Nanobody design against a DUF1491 protein

The target is a DUF1491 domain-containing protein from Alphaproteobacteria, or possibly one domain of it. The binder is a nanobody, with residues numbered sequentially along each chain rather than by an antibody scheme.

Target sequence: MFGIATSIIVQRLTQMVNNQAGYAVVVHRGDPTGGILLVLLEHPCGINLFQPERHLETNTIEWRLAKENMPEAEARQWVEHYTSFDADAWVISLEGKGSDDAMALLQDLVA

Starting nanobody: QVQLQESGGGLVQPGGSLRLSCAASGTDFRFLAMGWYRQAPGKERELVASISPRGRTKYAESVEGRFTISRDNVKNTLYLQMNSLKPEDTAMYYCRDPIYESWGQGTQVTVSS

Co-folded model of the target and the binder:
């Protein structure tokens, strides 16, 4: 999927956020080697969902905004539904300090 | 935006076969879990088959053993091979992306003598 084990990506991201006194949690654990990664960014206005998209022309992966400003209950419901459909997917939630740096690291790790 | 286009439907006799295609554009579909759904007149849409990005498949009991879902990540195309078709399989068939919750326009499958 990403050229690096998804479990390693998740470990690096969660450590970065938590080490900067943010809050990171694994919402759903997927396949450690090849599960896709979905990222929930939590902010005061709601929860944003990001998913990977590969552009064949540039051979780059972008984290595209797929859902915006979800209330917490809606996000939890969506995660439960989606992971019943794709149990190999990883879902992580990032909040607070370090979240922007984690998204930048994510971009570098999958490049 | 993800765009989905179904094709391959038609009129077929009971016991016949059809192969549906769903072309995806606007994204590299290898990251998407995909599904085939169907809707018969007066009924709700139901999941027929799903396939994960890694190729793991699930089927509705009513079609297991007769239908096969597959994907070609190079061509960004999802397939549904339908064998041993029955009149009960008559429906509009849709492919779907559960992340963006996109639907195609559908392709009609009609099984009758």
């Amino acid at each position: 999927m990403f050229g690096i084990a998804t479990s390693i990506i998740v470990q690096r991201l969660t450590q970065m956020v938590n080490n900067q006194a943010g809050y990171a949690v694994v919402v759903h654990r997927g396949d450690p080697t090849g599960g896709i990664l979905l990222v929930l960014l939590e902010h005061p206005c709601g929860i944003n969902l990001f998913q990977p998209e590969r552009h064949l022309e540039t051979n780059t992966i972008e984290w595209r905004l797929a859902k915006e400003n979800m209330p917490e209950a809606e996000a939890r419901q969506w995660v439960e539904h989606y992971t019943s459909f794709d149990a190999d997917a990883w879902v992580i939630s990032l909040e607070g300090k370090g979240s922007d740096d984690a998204m930048a690291l994510l971009q570098d790790l999958v490049a | 935006q993800v765009q989905l286009q179904e094709s391959g439907g038609g009129l077929v006799q009971p016991g016949g076969s059809l192969r549906l295609s769903c072309a995806a554009s606007g994204t590299d579909f290898r990251f998407l879990a995909m599904g085939w759904y169907r809707q018969a007149p007066g009924k709700e849409r139901e999941l027929v088959a799903s396939i994960s990005p890694r190729g793991r498949t699930k089927y509705a009991e009513s079609v297991e053993g007769r239908f096969t879902i597959s994907r070609d990540n190079v061509k960004n195309t999802l397939y549904l091979q339908m064998n041993s078709l029955k009149p009960e399989d008559t429906a509009m068939y849709y492919c779907r992306d559960p992340i963006y919750e996109s639907w195609g326009q559908g392709t009609q499958v009609t099984v009758s003598s």

The target's site spans a helix bearing Trp78, Tyr82 and Phe85, strands bearing Gln51, Arg54 and Lys67, and loops bearing Met1, Asp31, Asp86 and Asp88. All structures and outcomes here are computed predictions, and none comes from an assay. Each candidate is made from the running best and compared with it, beginning with the starting nanobody, which the prediction cannot place reliably on the target.

F31Y, in CDR1, ranks worse than the start. The mutation adds a hydroxyl to an aromatic ring, but neither version has a dependable binding geometry, so contacts cannot explain the decline. Phe31 stays.

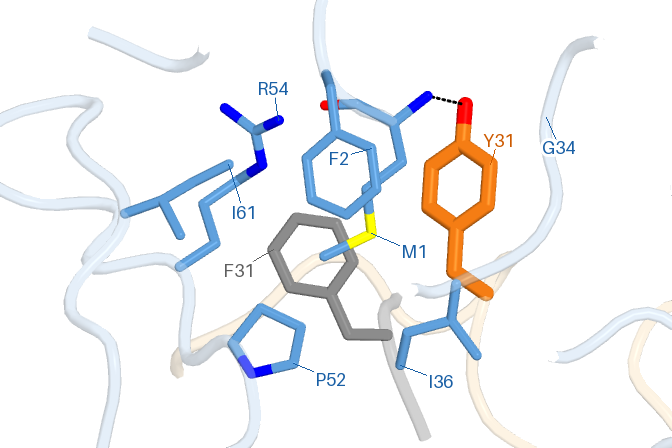
F31Y near target Phe2, Ile36 and Ile61, with the old side chain gray, the new one orange and target residues blue. Only one of the repeated predictions is pictured each time, with dashes for its possible hydrogen bonds; the text counts only contacts that most of the models share.

I99V, in CDR3, leaves the ranking about the same. Valine is one carbon shorter than isoleucine, and the nanobody's placement remains uncertain with either. The starting design is kept.

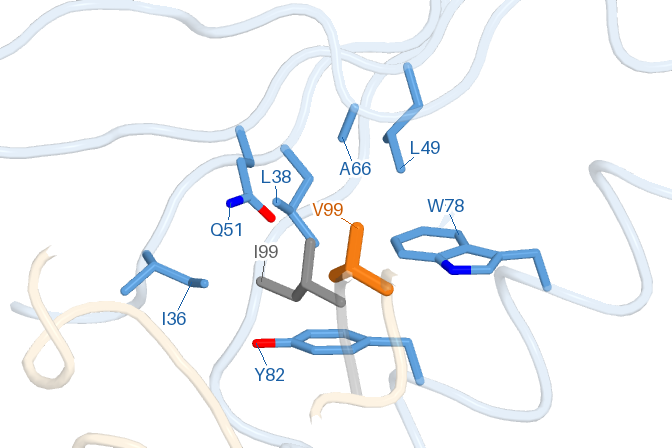
I99V with target Leu38, Gln51, Trp78 and Tyr82.

With R30G in CDR1 and P98E in CDR3, predicted affinity increases greatly. A well-defined complex now appears, in which Gly30 grazes target Met1 and Glu98 lies against target Tyr82 and Phe85. Removing a bulky positive residue may ease the approach, and replacing proline may free the CDR3 backbone, but this candidate cannot separate the two effects. Both mutations enter the running best.

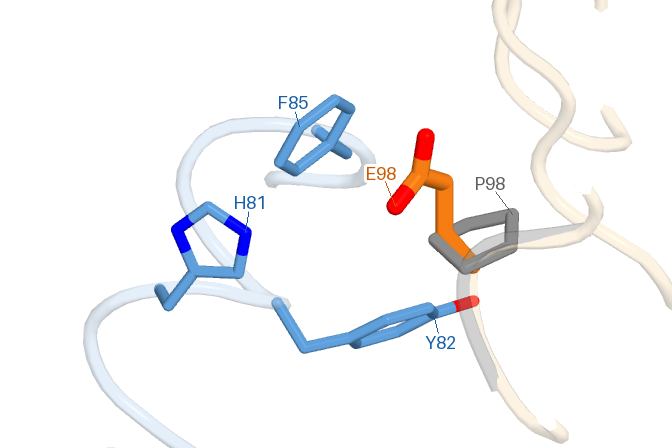
P98E with target His81, Tyr82 and Phe85.

The pair A33R in CDR1 and Y100P in CDR3 ranks far worse and is dropped. Previously, Ala33 rests on target Tyr82, while Tyr100 hydrogen-bonds to target Gln51 and touches Ala66. Afterwards no reliable complex remains. Arginine may crowd the helix, or proline may distort the loop, and either could be responsible.

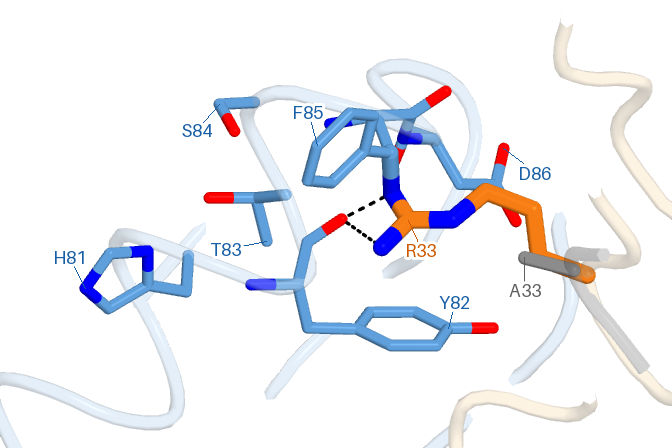
A33R with target Tyr82, Phe85 and Asp86.

G26V, in CDR1, ranks lower. Gly26 only brushes target Glu53, and valine finds no lasting partner, while the bond from binder Tyr100 to target Gln51 disappears. Valine branches close to the backbone, which may disturb the loop's shape. Glycine is retained.

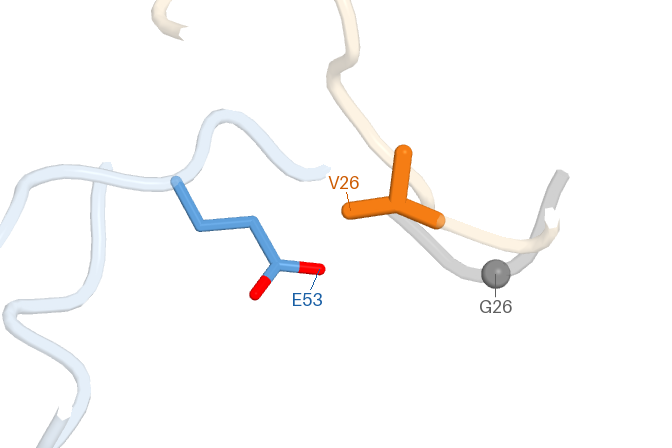
G26V with target Glu53.

Combining S50Y in CDR2 with Y100W in CDR3 decreases predicted affinity. Tyr50 touches target Phe85, as serine does. Trp100 extends its reach to target Arg64 and Leu65 but no longer hydrogen-bonds to Gln51. Elsewhere, binder Glu101 gains a bond to target Trp78, while binder Phe31 leaves target Ile36 and binder Lys58 loses its bond to the backbone of target Ser84. The larger rings may shift the whole fit, and neither is kept.

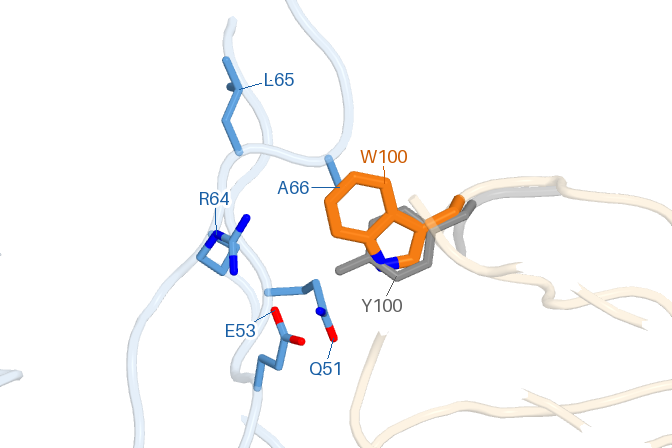
Y100W with target Gln51, Arg64, Leu65 and Ala66.

S52V and P53V, both in CDR2, produce no appreciable change in rank. Position 52 stays against target Asp86, while position 53 moves from Asp86 to the more hydrophobic Met1 and Ile36. New hydrogen bonds form elsewhere, to target Arg64, His81 and Trp78, yet these contacts bring no net benefit. The running best is unchanged.

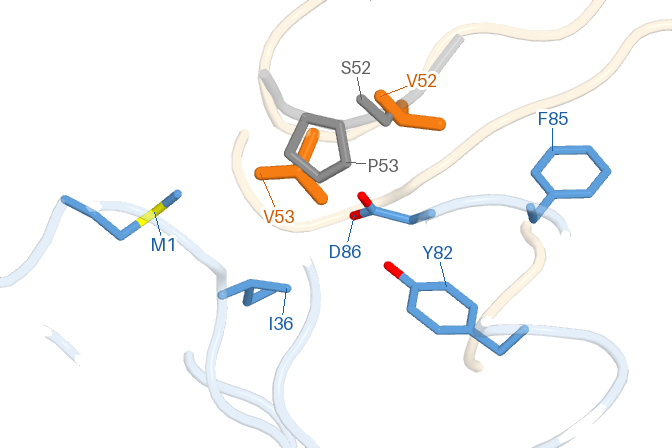
S52V and P53V with target Met1, Ile36 and Asp86.

E101Q, in CDR3, ranks about level with the running best. The salt bridge from Glu101 to target Lys67 becomes a neutral hydrogen bond, and binder Glu98 and Ile99 pick up bonds to target His81 and Trp78. A polar partner for the lysine may be enough, even without a charge. Glu101 remains.

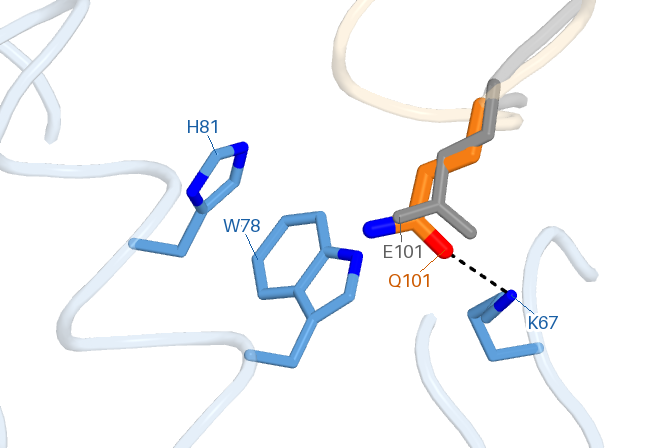
E101Q with target Lys67, Trp78 and His81.

R54L, in CDR2, ranks far higher and becomes the running best. The binder's Arg54 forms salt bridges with target Asp31 and Asp88 and a hydrogen bond to the backbone of Gly34. Leucine gives these up, but sits against all three residues and also reaches Met1. Binder Ile99 and Glu101 now engage target Trp78, and the hydrogen bond to target Gln51 passes from Tyr100 to the Phe31 backbone. Salt bridges must repay the cost of stripping water from their charges, so nonpolar packing may be the better bargain here, even beside acidic residues.

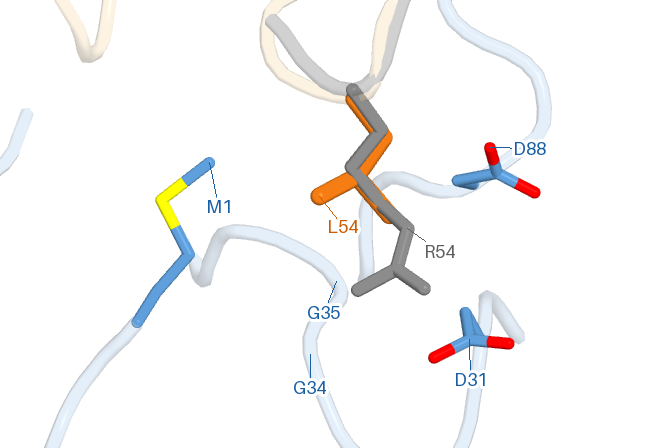
R54L with target Met1, Asp31, Gly34 and Asp88.

Predicted affinity decreases with E101G in CDR3. Glu101 pairs with target Lys67 and hydrogen-bonds to Trp78, whereas glycine holds on to nothing. Nearby, binder Ile99 loses touch with target Leu38. Since glutamine is tolerated in an earlier background, the likely need is a polar side chain long enough to reach the lysine. Glutamate is kept.

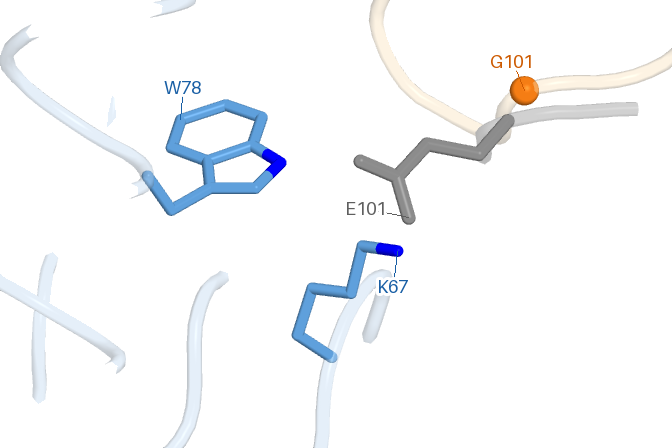
E101G with target Lys67 and Trp78.

I99L, in CDR3, ranks better and is carried forward. Isoleucine contacts target Leu38, Gln51, Trp78 and Tyr82. Leucine keeps only Gln51 and Tyr82, but adds a backbone hydrogen bond to Gln51. Around it, binder Asp28 gains a salt bridge to target Arg54, Ala33 meets target Phe85, and Tyr100 bonds to the backbone of target Pro52, although binder Thr27 and Phe31 lose hydrogen bonds. Isoleucine and valine both branch at the first side-chain carbon, so leucine's more distant branch may let the backbone settle more favorably.

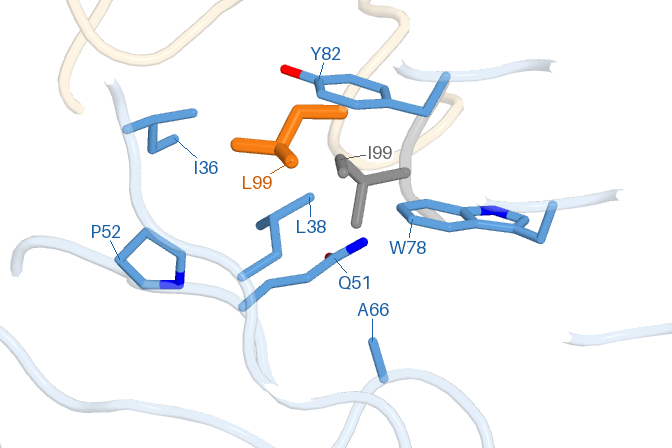
I99L with target Leu38, Gln51, Pro52, Trp78 and Tyr82.

For G26R, in CDR1, predicted affinity is essentially unchanged. Glycine and arginine alike only skim target Leu56, suggesting that this position lies at the rim, where a long side chain can point into solvent. The earlier trouble with valine may therefore concern branching rather than size. Gly26 stays.

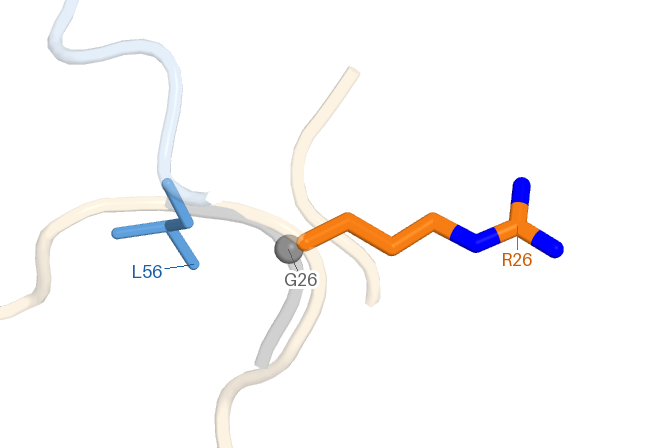
G26R with target Leu56.

E98P restores the original CDR3 proline and ranks worse. Glu98 touches target Phe85, and proline touches both Phe85 and Tyr82, so lost contact does not explain the result. Proline's rigid backbone may suit the loop less well. This single mutation suggests that Glu98 contributes to the earlier gain made together with R30G, and glutamate is retained.

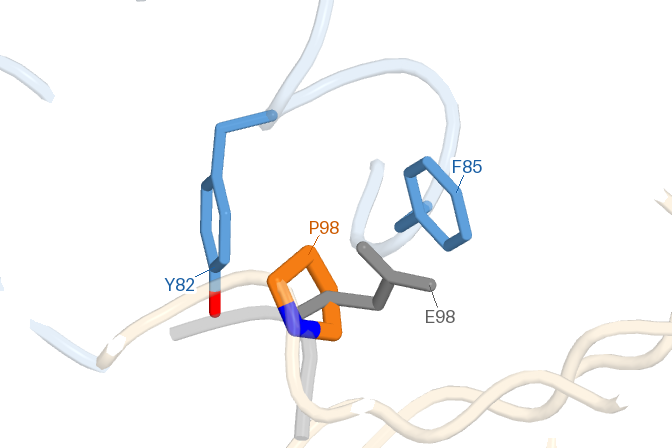
E98P with target Tyr82 and Phe85.

With L54F in CDR2, the rank holds roughly steady. Phenylalanine keeps leucine's contacts with target Asp31 and Asp88 and adds Gly34. However, binder Phe31, Ser52 and Arg56 lose packing against target Phe2, Asp86 and Asp88, respectively. The position seems to accept either hydrophobic side chain, with no reward for extra bulk. Leucine stays in the running best.

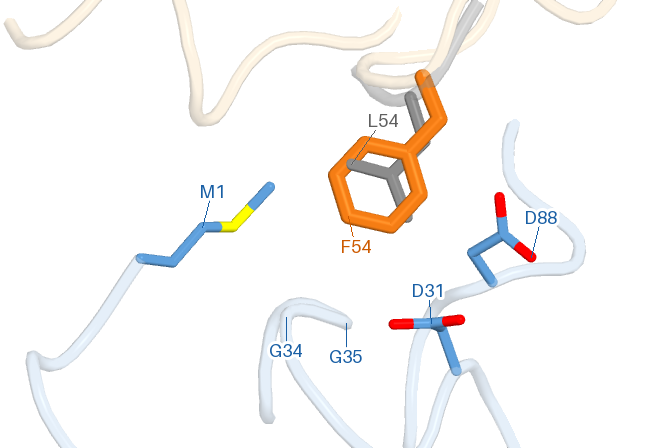
L54F with target Asp31, Gly34 and Asp88.

A33K, in CDR1, brings a large decrease in predicted affinity and is discarded. Ala33 fits against target Tyr82 and Phe85, but with lysine the nanobody can no longer be placed with confidence. A long, charged side chain probably lacks room against these rings. Arginine at this position could likewise account for the earlier result with A33R and Y100P, though the proline's effect remains unknown.

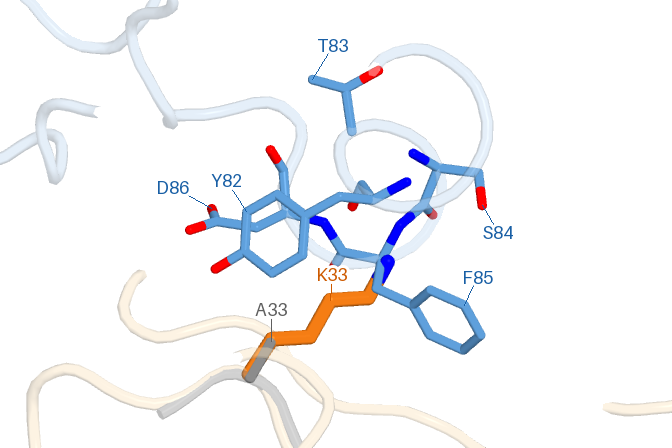
A33K laid onto the earlier design's pose, with target Tyr82, Phe85 and Asp86.

Together, D28Y in CDR1 and E98P in CDR3 rank far lower, and neither is adopted. Tyr28 trades aspartate's salt bridge with target Arg54 for broad packing and hydrogen bonds to target Glu62 and Arg64, while its neighbors form backbone bonds with the target. Meanwhile, position 98 shifts from target Phe85 to Tyr82, binder Ala33 leaves Phe85, binder Phe31 leaves target Phe2, and Leu99 loses its bond to target Gln51. The drop exceeds that of E98P alone, suggesting that tyrosine adds a cost, perhaps by drawing the nanobody away from its central contacts.

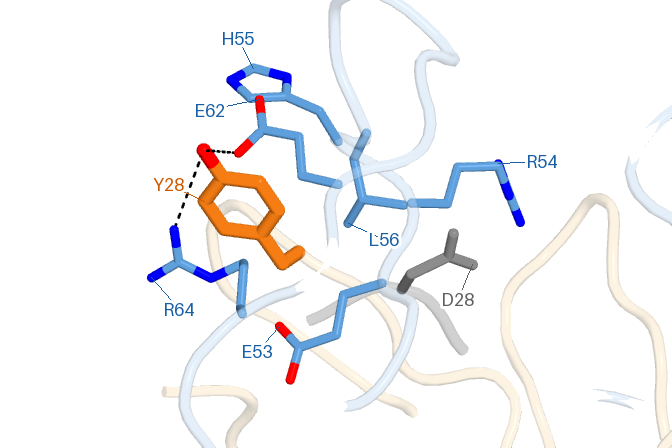
D28Y, with the old binder laid onto the new pose, near target Arg54, Glu62 and Arg64.

The best design overall carries R30G, R54L, P98E and I99L. It ranks far better than the start, and its interface is predicted with confidence.

Final nanobody: QVQLQESGGGLVQPGGSLRLSCAASGTDFGFLAMGWYRQAPGKERELVASISPLGRTKYAESVEGRFTISRDNVKNTLYLQMNSLKPEDTAMYYCRDELYESWGQGTQVTVSS

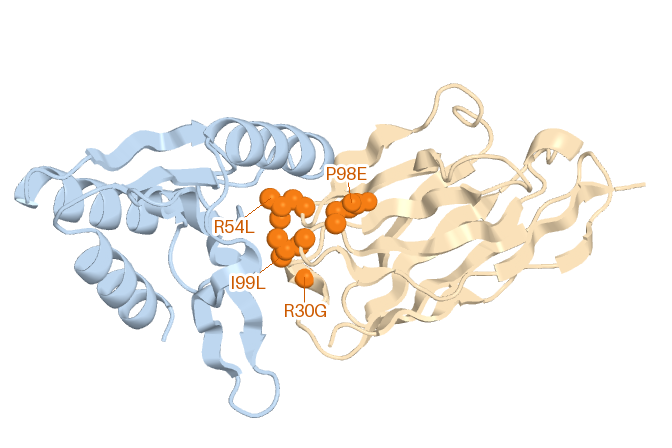
The whole final complex, with the target pale blue, the binder pale orange and side chains that differ from the start as orange spheres.

Against this target, the predictions favor a close fit to the aromatic face formed by Tyr82 and Phe85. On the binder, that means a small residue at 33, glutamate rather than proline at 98, and leucine at 99, whose backbone bonds to target Gln51. Binder Phe31 covers a largely hydrophobic patch including target Met1, Phe2, Ile36 and Ile61. Binder position 54 does best with a hydrophobic side chain, despite its acidic neighbors. Gly30 accompanies these gains but is never tested alone.

Polar contacts complete the modelled interface: binder Asp28 with target Arg54, binder Arg56 with target Asp88, binder Lys58 and Tyr100 with the target backbone, and a long polar side chain at binder position 101 with target Lys67. The predictions disfavor long positive residues at 33, valine at 26, tyrosine at 31 and glycine at 101. They also give no support to larger rings at 28, 50 or 100, though these are tried only in pairs of mutations. Extra contacts at the edge appear to be worth little when they unsettle the central fit.